Side-chain swaps in an antibody against a DUF4188 domain-containing protein

Target, a DUF4188 domain-containing protein or one domain of it: MIDPIPRRMTADVDDDFVVFRIGIRLNKLWKVHEWLPVFLAMPRMLRELDADPDSGLLGYRTSFGIRNHTLTQFWRSFEELHAYAHDADREHVPAWERFVQRVSEGGDVGIWHETYRVRAGDHESVYVNMPPFGLGAATGLVPATGARATASERLGRTGDGATADEDGTDA

Starting antibody Fv, heavy chain (HC) and light chain (LC): VH: EVQLVQSGAEVKKPGESLKISCKGSGYTFRFRAMHWVRQAPGQRLEWMGSIDFKNGDAAYNQKFKDRFVFSLDTSVSTAYLQISSLKAEDTAVYYCARMYFGALKYWGQGTTVTVSS VL: DIQMTQSPSSVSASVGDRVTITCSASQGLSSFLNWYQQKPGKAPKLLIYHASTLHSGVPSRFSGSGSGTDFTLTISSLQPEDFATYYCQYKYYRELTFGGGTKLEIK

Predicted structure:
């Protein structure tokens, strides 16, 4: 069990990165035989990518609901994400995508994805009484104090007249 | 700008040991692997293996599993290559390199090792 | 184990010539194929990555192509500063494999 950090923390990343979110919606929950193989195969693919320190994958998180299951991924670059997503010779990634597509043709499983390119400074995060989580787990955590105390400061507004004695009001 | 600076040239006798350092600077703290590449005089580049700065896990090319040890000191962003029981065939230039976008983009200047009696 | 066969092992060409260097992988498991230039006494420099993407600052006369097991580096109009040894390098997950190299000599 990973213990929560009893502090207010923020992700400390000062470079560009990519957020990739992909998910499925189980439109027919009772058809377990159709969706269960996809559900079980996905963690294996990500474990292989995470074990490769040169894949460009910074970290990931799965979120499970009743019908909607989402995988959020943090990548060093879009090029690395794209290369792994479209590498036809990698059995795990293209096979999984083709399998999900085939199952979704009947409308029994919905699929979606969203890709965000994040420029340095165009992000902010805060974690209170959390274990390492999300972007912070993928890129590193520091206390959300001083120049990192407010959402405005974390979004790169440090040079906009923010001072050390500014109230720690978080937006 | 990413920079990799290696320790200076070494002249050694067979049976001795040496430790090459590779210090990184000017890059994000999320670079993980440091790769090691050998080039004997007049020979091709040979990938020796890599070490993961996240957890210290090293992967070796099978050819280099004996007498070659990768290590690191994350507090100073430095990777090390230790070679024990040196042989004349260990005479080579040893490079460290960092991978970005699936390629070895950043290279150290190389450390020339000469092993002669 | 993936093996890389790079050919030719050497080539002699004149300024302005088109030069083609090839690499073949023993298995087509990845599209991560890179090209490097190395001048005597210097560390290798990245030219092309992911088979065809030109690295920043590399002259446009360099180009890469290929997929599966067969890959090609082309220099469209050879310049005097292009004499060097060229290496292909294959990546499959954590494993890297270099080709044998191609020494390009300017006549």
């Amino acid at each position: 069990m990973i213990d929560p950090i009893p502090r207010r923390m923020t992700a400390d990343v000062d470079d560009d990165f990519v957020v990739f979110r992909i998910g499925i919606r189980l439109n027919k929950l009772w058809k377990v035989h159709e969706w269960l193989p996809v559900f079980l195969a996905m963690p294996r693919m990500l474990r292989e990518l995470d074990a490769d320190p040169d894949s460009g994958l910074l970290g990931y998180r799965t979120s499970f609901g009743i019908r909607n299951h989402t995988l959020t991924q943090f990548w060093r670059s879009f090029e690395e994400l794209h290369a792994y997503a479209h590498d036809a010779d990698r059995e795990h990634v293209p096979a999984w995508e083709r399998f999900v597509q085939r199952v979704s043709e009947g409308g029994d499983v919905g699929i979606w994805h969203e890709t965000y390119r994040v420029r340095a400074g165009d992000h902010e995060s805060v974690y209170v009484n959390m274990p390492p989580f999300g972007l912070g787990a993928a890129t590193g955590l520091v206390p959300a104090t001083g120049a990192r105390a407010t959402a405005s400061e974390r979004l790169g507004r440090t040079g906009d007249g923010a001072t050390a004695d500014e109230d720690g009001t978080d937006a | 700008e990413v920079q990799l600076v290696q320790s200076g040239a070494e002249v050694k006798k067979p049976g001795e040991s040496l430790k090459i350092s590779c210090k990184g600077s000017g890059y994000t703290f999320r670079f993980r692997a440091m790769h090691w590449v050998r080039q004997a005089p007049g020979q091709r580049l040979e990938w020796m293996g890599s070490i993961d700065f996240k957890n210290g896990d090293a992967a070796y090319n099978q050819k280099f599993k004996d007498r070659f040890v990768f290590s690191l000191d994350t507090s100073v962003s430095t990777a090390y290559l230790q070679i024990s029981s040196l042989k004349a065939e260990d005479t080579a230039v040893y490079y460290c390199a960092r991978m970005y976008f699936g390629a070895l983009k950043y290279w150290g200047q190389g450390t020339t090792v000469t092993v002669s009696s | 184990d993936i093996q890389m066969t790079q050919s030719p092992s050497s080539v002699s060409a004149s300024v302005g010539d088109r030069v083609t260097i090839t690499c073949s992988a023993s298995q087509g498991l990845s599209s991560f194929l890179n090209w490097y230039q190395q001048k005597p006494g210097k560390a290798p420099k990245l030219l092309i990555y992911h088979a065809s993407t030109l690295h920043s600052g590399v002259p446009s006369r360099f180009s890469g192509s290929g997929s599966g097991t067969d890959f090609t580096l082309t220099i469209s109009s050879l310049q005097p500063e292009d004499f060097a040894t060229y290496y292909c390098q294959y990546k499959y997950y954590r494993e890297l494999t270099f080709g044998g190299g191609t020494k390009l000599e300017i006549k």

The target site is largely made of loops rich in acidic residues. It includes D12, D15 and D16, the stretch from A51 to L58, R76 and S77, helical E79, E80 and A83, and nearby D87, D89 and R90. All structures and binding changes here come from a computational model's assessment of predicted interfaces, and none is measured.

Numbering is sequential along each chain. Antibody residues carry HC or LC, and unmarked residues belong to the target. Each round is compared with the baseline, the best design so far.

Problem 1. The model cannot place the starting antibody reliably, so no contacts can be assigned. What does K to W at LC position 91, in CDR-L3, do?

Solution. Predicted affinity is lower, and the baseline stays. Trading a positive charge for a bulky ring leaves the placement uncertain, so there are no contacts to explain the loss.

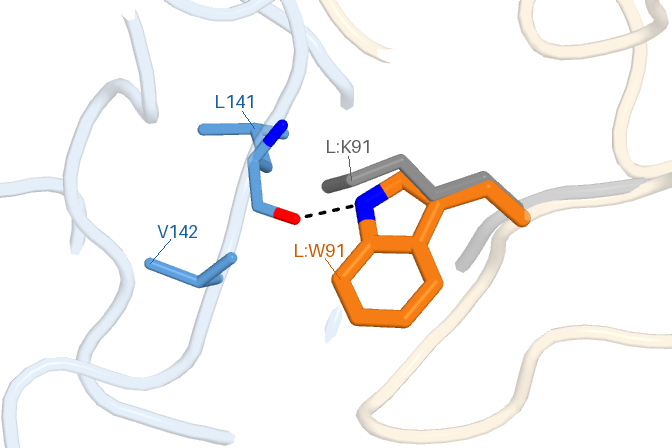
The LC K91W swap near target L141 and V142, with the old binder laid onto the new pose, the old side chain gray, the new one orange and target residues blue. These views use one predicted model apiece and draw its polar contacts as dashes; a bond that most other predictions lack is treated as absent in the text.

Problem 2. HC D52, in CDR-H2, likewise has no known partner. How does D to L at position 52 fare?

Solution. The calculation disfavors it, and it is dropped. The antibody still has no dependable position on the target.

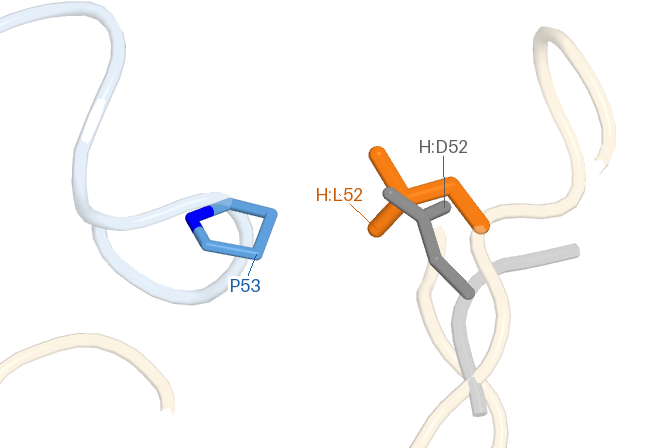
The HC D52L swap beside target P53.

Problem 3. What about D to V at HC position 52 together with G to N at LC position 28, neither of which has an assigned contact?

Solution. Predicted binding is reduced, so neither is kept. Placement remains unresolved, and the two effects cannot be separated.

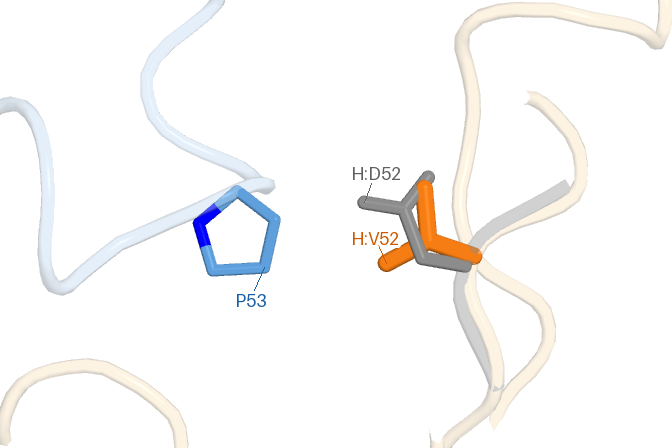
The HC D52V swap beside target P53, with the old binder laid onto the new pose.

Problem 4. HC G102, in CDR-H3, has no side chain and no established contact. What follows from G to H at position 102?

Solution. Predicted affinity is far higher, and this becomes the baseline. The antibody now takes a defined pose, with HC H102 resting against S55 and hydrogen bonding to its backbone. The polar ring probably supplies an anchor that glycine cannot, and replacing glycine may also steady the loop.

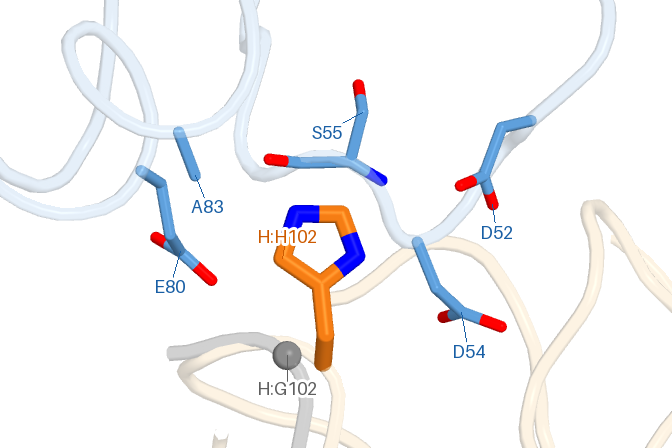
The HC G102H swap among target D52, D54, S55, E80 and A83.

Problem 5. LC Y49, in the framework, lies against E79 and hydrogen bonds to it. LC Y93, in CDR-L3, contacts A51 and H92 and hydrogen bonds to the latter. What happens with Y to P at both positions?

Solution. The design is less likely to bind, by the model, and is discarded. LC P49 has no lasting contact, LC P93 only leans on D52, and HC R30 loses its salt bridge to D15. Proline lacks tyrosine's reach and hydroxyl, which plausibly accounts for the loss.

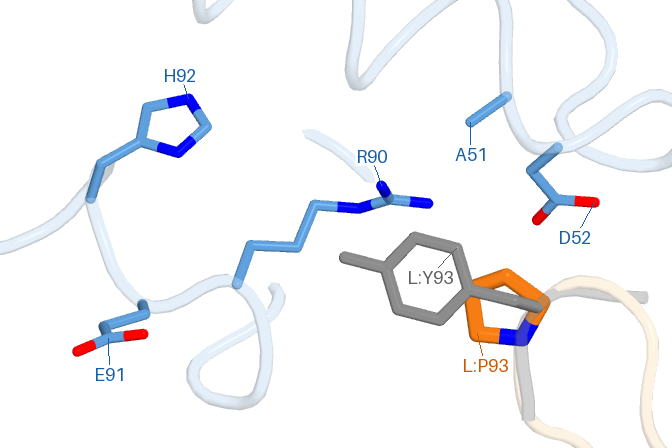
The LC Y93P swap near target A51, D52, R90 and H92.

Problem 6. In CDR-H1, HC F31 rests on R76, while HC A33 grazes P53 and D54. What is the effect of F to I at position 31 with A to D at position 33?

Solution. Predicted binding is sharply reduced, and both swaps are rejected. The pose is no longer well defined. Losing the ring at R76 and placing an acid near D54 are both possible causes.

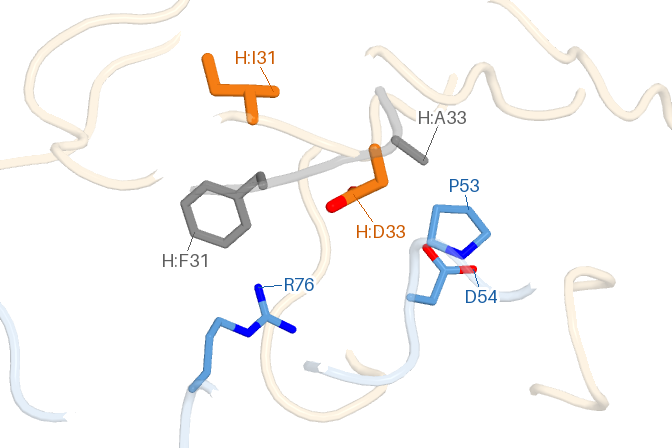
The HC A33D and F31I swaps with target P53, D54 and R76.

Problem 7. LC S30, in CDR-L1, makes only glancing contact with D89. How does S to D at position 30 compare?

Solution. The calculation strongly disfavors it, leaving the baseline in place. The new carboxylate sits close to both D87 and D89, the pose shifts, and LC Y49 leaves E79. Repulsion between like charges is the likely cause.

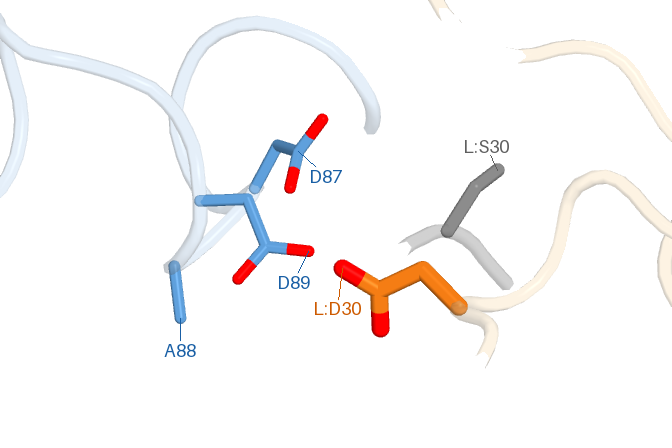
The LC S30D swap near target D87, A88 and D89, with the old binder laid onto the new pose.

Problem 8. LC F32 lies against A83, and LC T53, in CDR-L2, brushes E79. What comes of F to G at position 32 with T to H at position 53?

Solution. The pair is expected to reduce affinity and is not carried forward. Neither new residue holds a contact, HC H102 no longer rests on S55, and LC Y49 loses E79. HC F29 picks up V13, D15 and L58, apparently without making up for these losses.

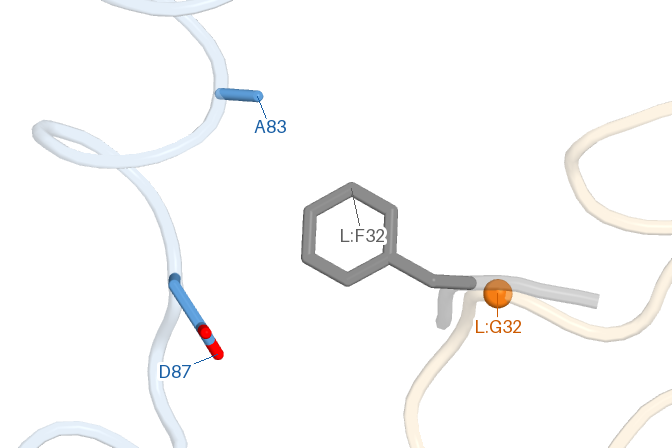
The LC F32G swap near target A83 and D87.

Problem 9. HC F31 sits against R76. What does F to L at position 31 do by itself?

Solution. Predicted affinity is much lower, so phenylalanine stays. Leucine hardly reaches R76, the backbone hydrogen bond from HC M99 to R76 disappears, and LC Y49 parts from E79. A flat aromatic face probably suits the arginine better than a branched aliphatic chain does, which also fits round 6.

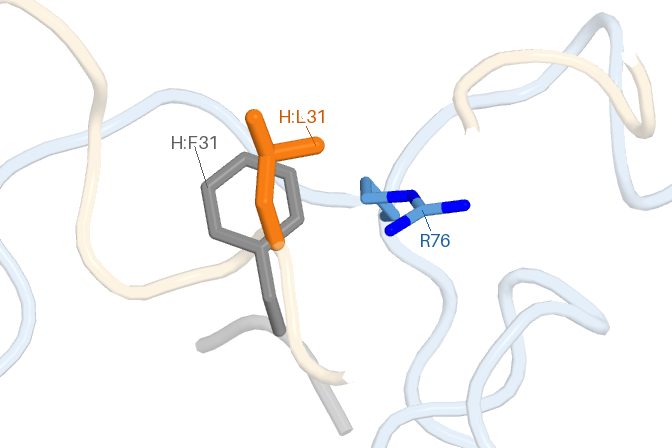
The HC F31L swap beside target R76.

Problem 10. HC Y100, in CDR-H3, also contacts R76, and LC F32 contacts A83. What results from Y to L at HC position 100 with F to I at LC position 32?

Solution. Predicted binding is essentially unchanged, and the baseline is retained. HC L100 still meets R76, while LC I32 has no steady partner. Lost contacts from HC F31 to R76 and LC Y49 to E79 may be offset by new ones, including HC H102 against E80.

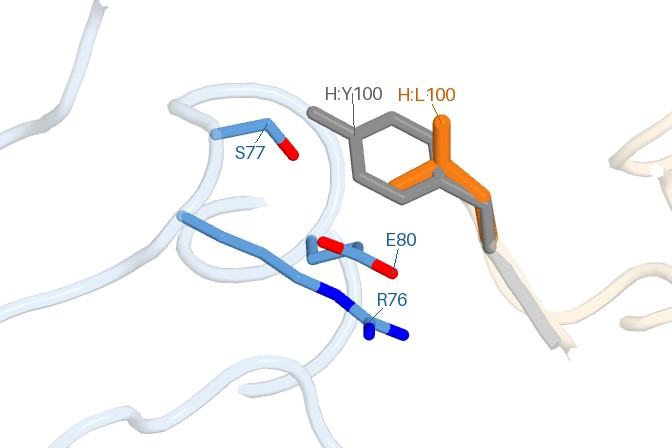
The HC Y100L swap with target R76, S77 and E80.

Problem 11. LC R94, in CDR-L3, lies along P53. How does R to Y at position 94 fare?

Solution. The design is far less likely to bind, by the model, and is set aside. It can no longer be placed reliably. Arginine's flexible chain may fit P53 better, and its charge may suit the neighboring D52 and D54, although it has no salt bridge to either.

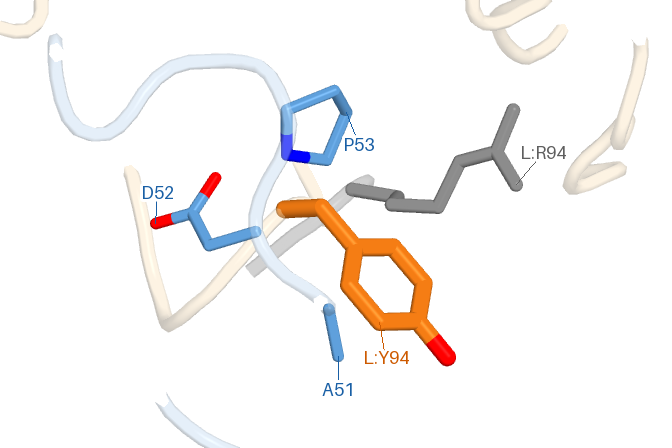
The LC R94Y swap near target A51, D52 and P53.

Problem 12. In CDR-H3, HC M99 touches D54 and HC F101 touches E79 and E80. Their backbones hydrogen bond to R76 and E80, respectively. What happens with M to I at position 99 and F to N at position 101?

Solution. Predicted binding is improved, and both swaps enter the baseline. HC I99 keeps methionine's contacts, while HC N101 keeps the backbone bond and adds a hydrogen bond to E79. HC R30 gains contact with R76, including a bond to its backbone, and HC F29 meets T139. An amide plausibly suits the glutamates better than a nonpolar ring, but neither swap is tested alone.

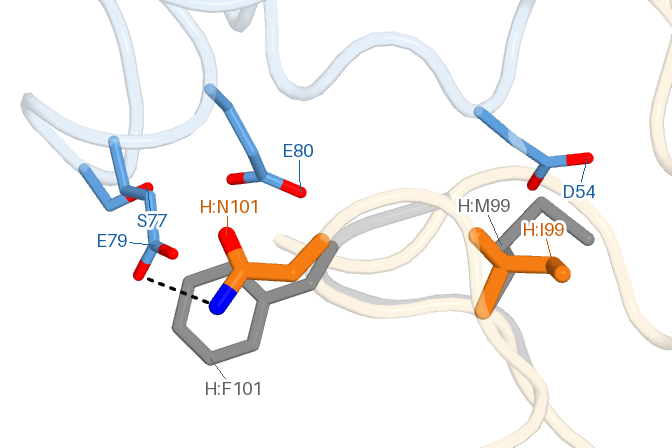
The HC F101N and M99I swaps with target D54, S77, E79 and E80.

Problem 13. HC F29, in CDR-H1, rests on T139, and HC Y100 on R76. What is the effect of F to Y at position 29 with Y to E at position 100?

Solution. Predicted affinity is about the same, so the baseline stands. HC Y29 reaches V13 as well as T139, and HC E100 still lies against R76. HC R30, however, loses its bonds to the D16 and R76 backbones and sits near the like charge of R76. Gains and losses seem to cancel.

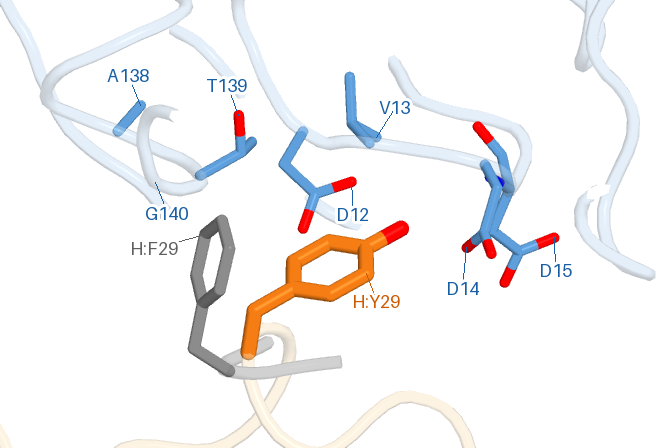
The HC F29Y swap near target V13, D15 and T139.

Problem 14. HC H35 hydrogen bonds to D54, and HC Y100 contacts R76. What follows from H to N at position 35 with Y to D at position 100?

Solution. The pair is expected to reduce affinity greatly and is dropped. HC N35 keeps the bond to D54, but HC D100 gives up R76 and lies near E80, and HC R30 again loses its bonds to the target backbone. The short aspartate may be held beside a like charge where the longer glutamate can reach R76, though the swap at HC 35 could contribute.

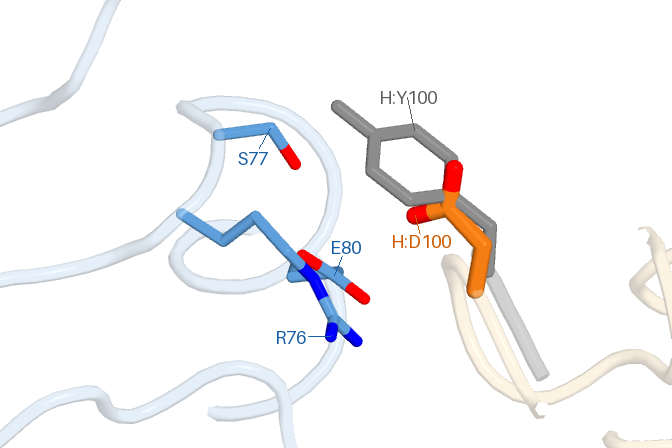
The HC Y100D swap with target R76, S77 and E80.

Problem 15. HC F31 contacts R76, and HC R32 contacts P53. What comes of F to Y at position 31 with R to Y at position 32?

Solution. The calculation shows no clear preference, and the baseline remains. The pose shifts, with HC Y31 meeting L58 and T139 and bonding to R76 through its backbone, while HC Y32 takes over the packing against R76. HC R30 trades its salt bridge with D15 for one with D12. Keeping a ring against R76 may explain the tolerance.

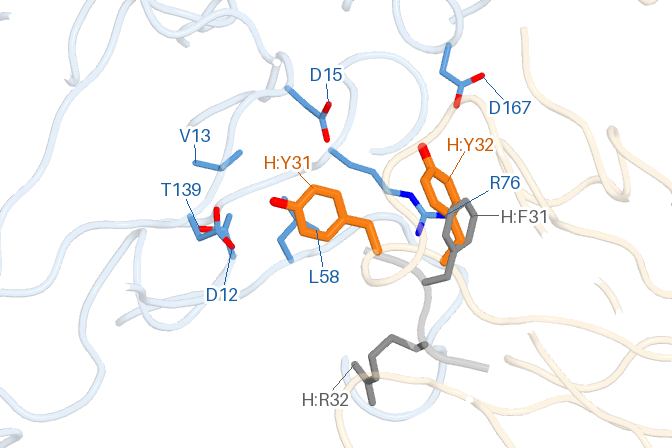
The HC F31Y and R32Y swaps near target D12, D15, L58, R76 and T139.

The best design overall comes from round 12 and carries HC M99I, F101N and G102H, all in CDR-H3. Its predicted binding is far better than at the start, with moderate confidence in the modelled interface.

Final sequence: VH: EVQLVQSGAEVKKPGESLKISCKGSGYTFRFRAMHWVRQAPGQRLEWMGSIDFKNGDAAYNQKFKDRFVFSLDTSVSTAYLQISSLKAEDTAVYYCARIYNHALKYWGQGTTVTVSS VL: DIQMTQSPSSVSASVGDRVTITCSASQGLSSFLNWYQQKPGKAPKLLIYHASTLHSGVPSRFSGSGSGTDFTLTISSLQPEDFATYYCQYKYYRELTFGGGTKLEIK

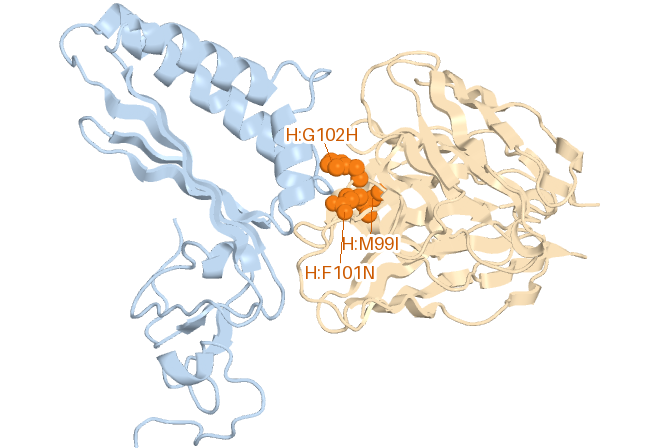
The whole final complex, with the target pale blue, the binder pale orange and the side chains that differ from the start as orange spheres.

Against this target, the predictions favor polar side chains at the tip of CDR-H3. Histidine at HC 102, beside S55, has the clearest support, and asparagine at HC 101 bonds to E79 in partnership with isoleucine at HC 99. Around R76, they favor an aromatic residue at HC 31, while HC 100 accepts tyrosine, leucine or glutamate in the combinations tried. Arginine is preferred to tyrosine at LC 94, beside P53.

The modelled interface also uses salt bridges from HC R30 to D15 and LC K91 to D52, and hydrogen bonds from HC H35 to D54, LC Y49 to E79 and LC Y93 to R90. The predictions argue against an acid at LC 30 facing D87 and D89, and against leucine at HC 31. With less certainty, because those swaps come in pairs, they also disfavor aspartate at HC 33 or HC 100 and proline in place of the tyrosines at LC 49 and LC 93.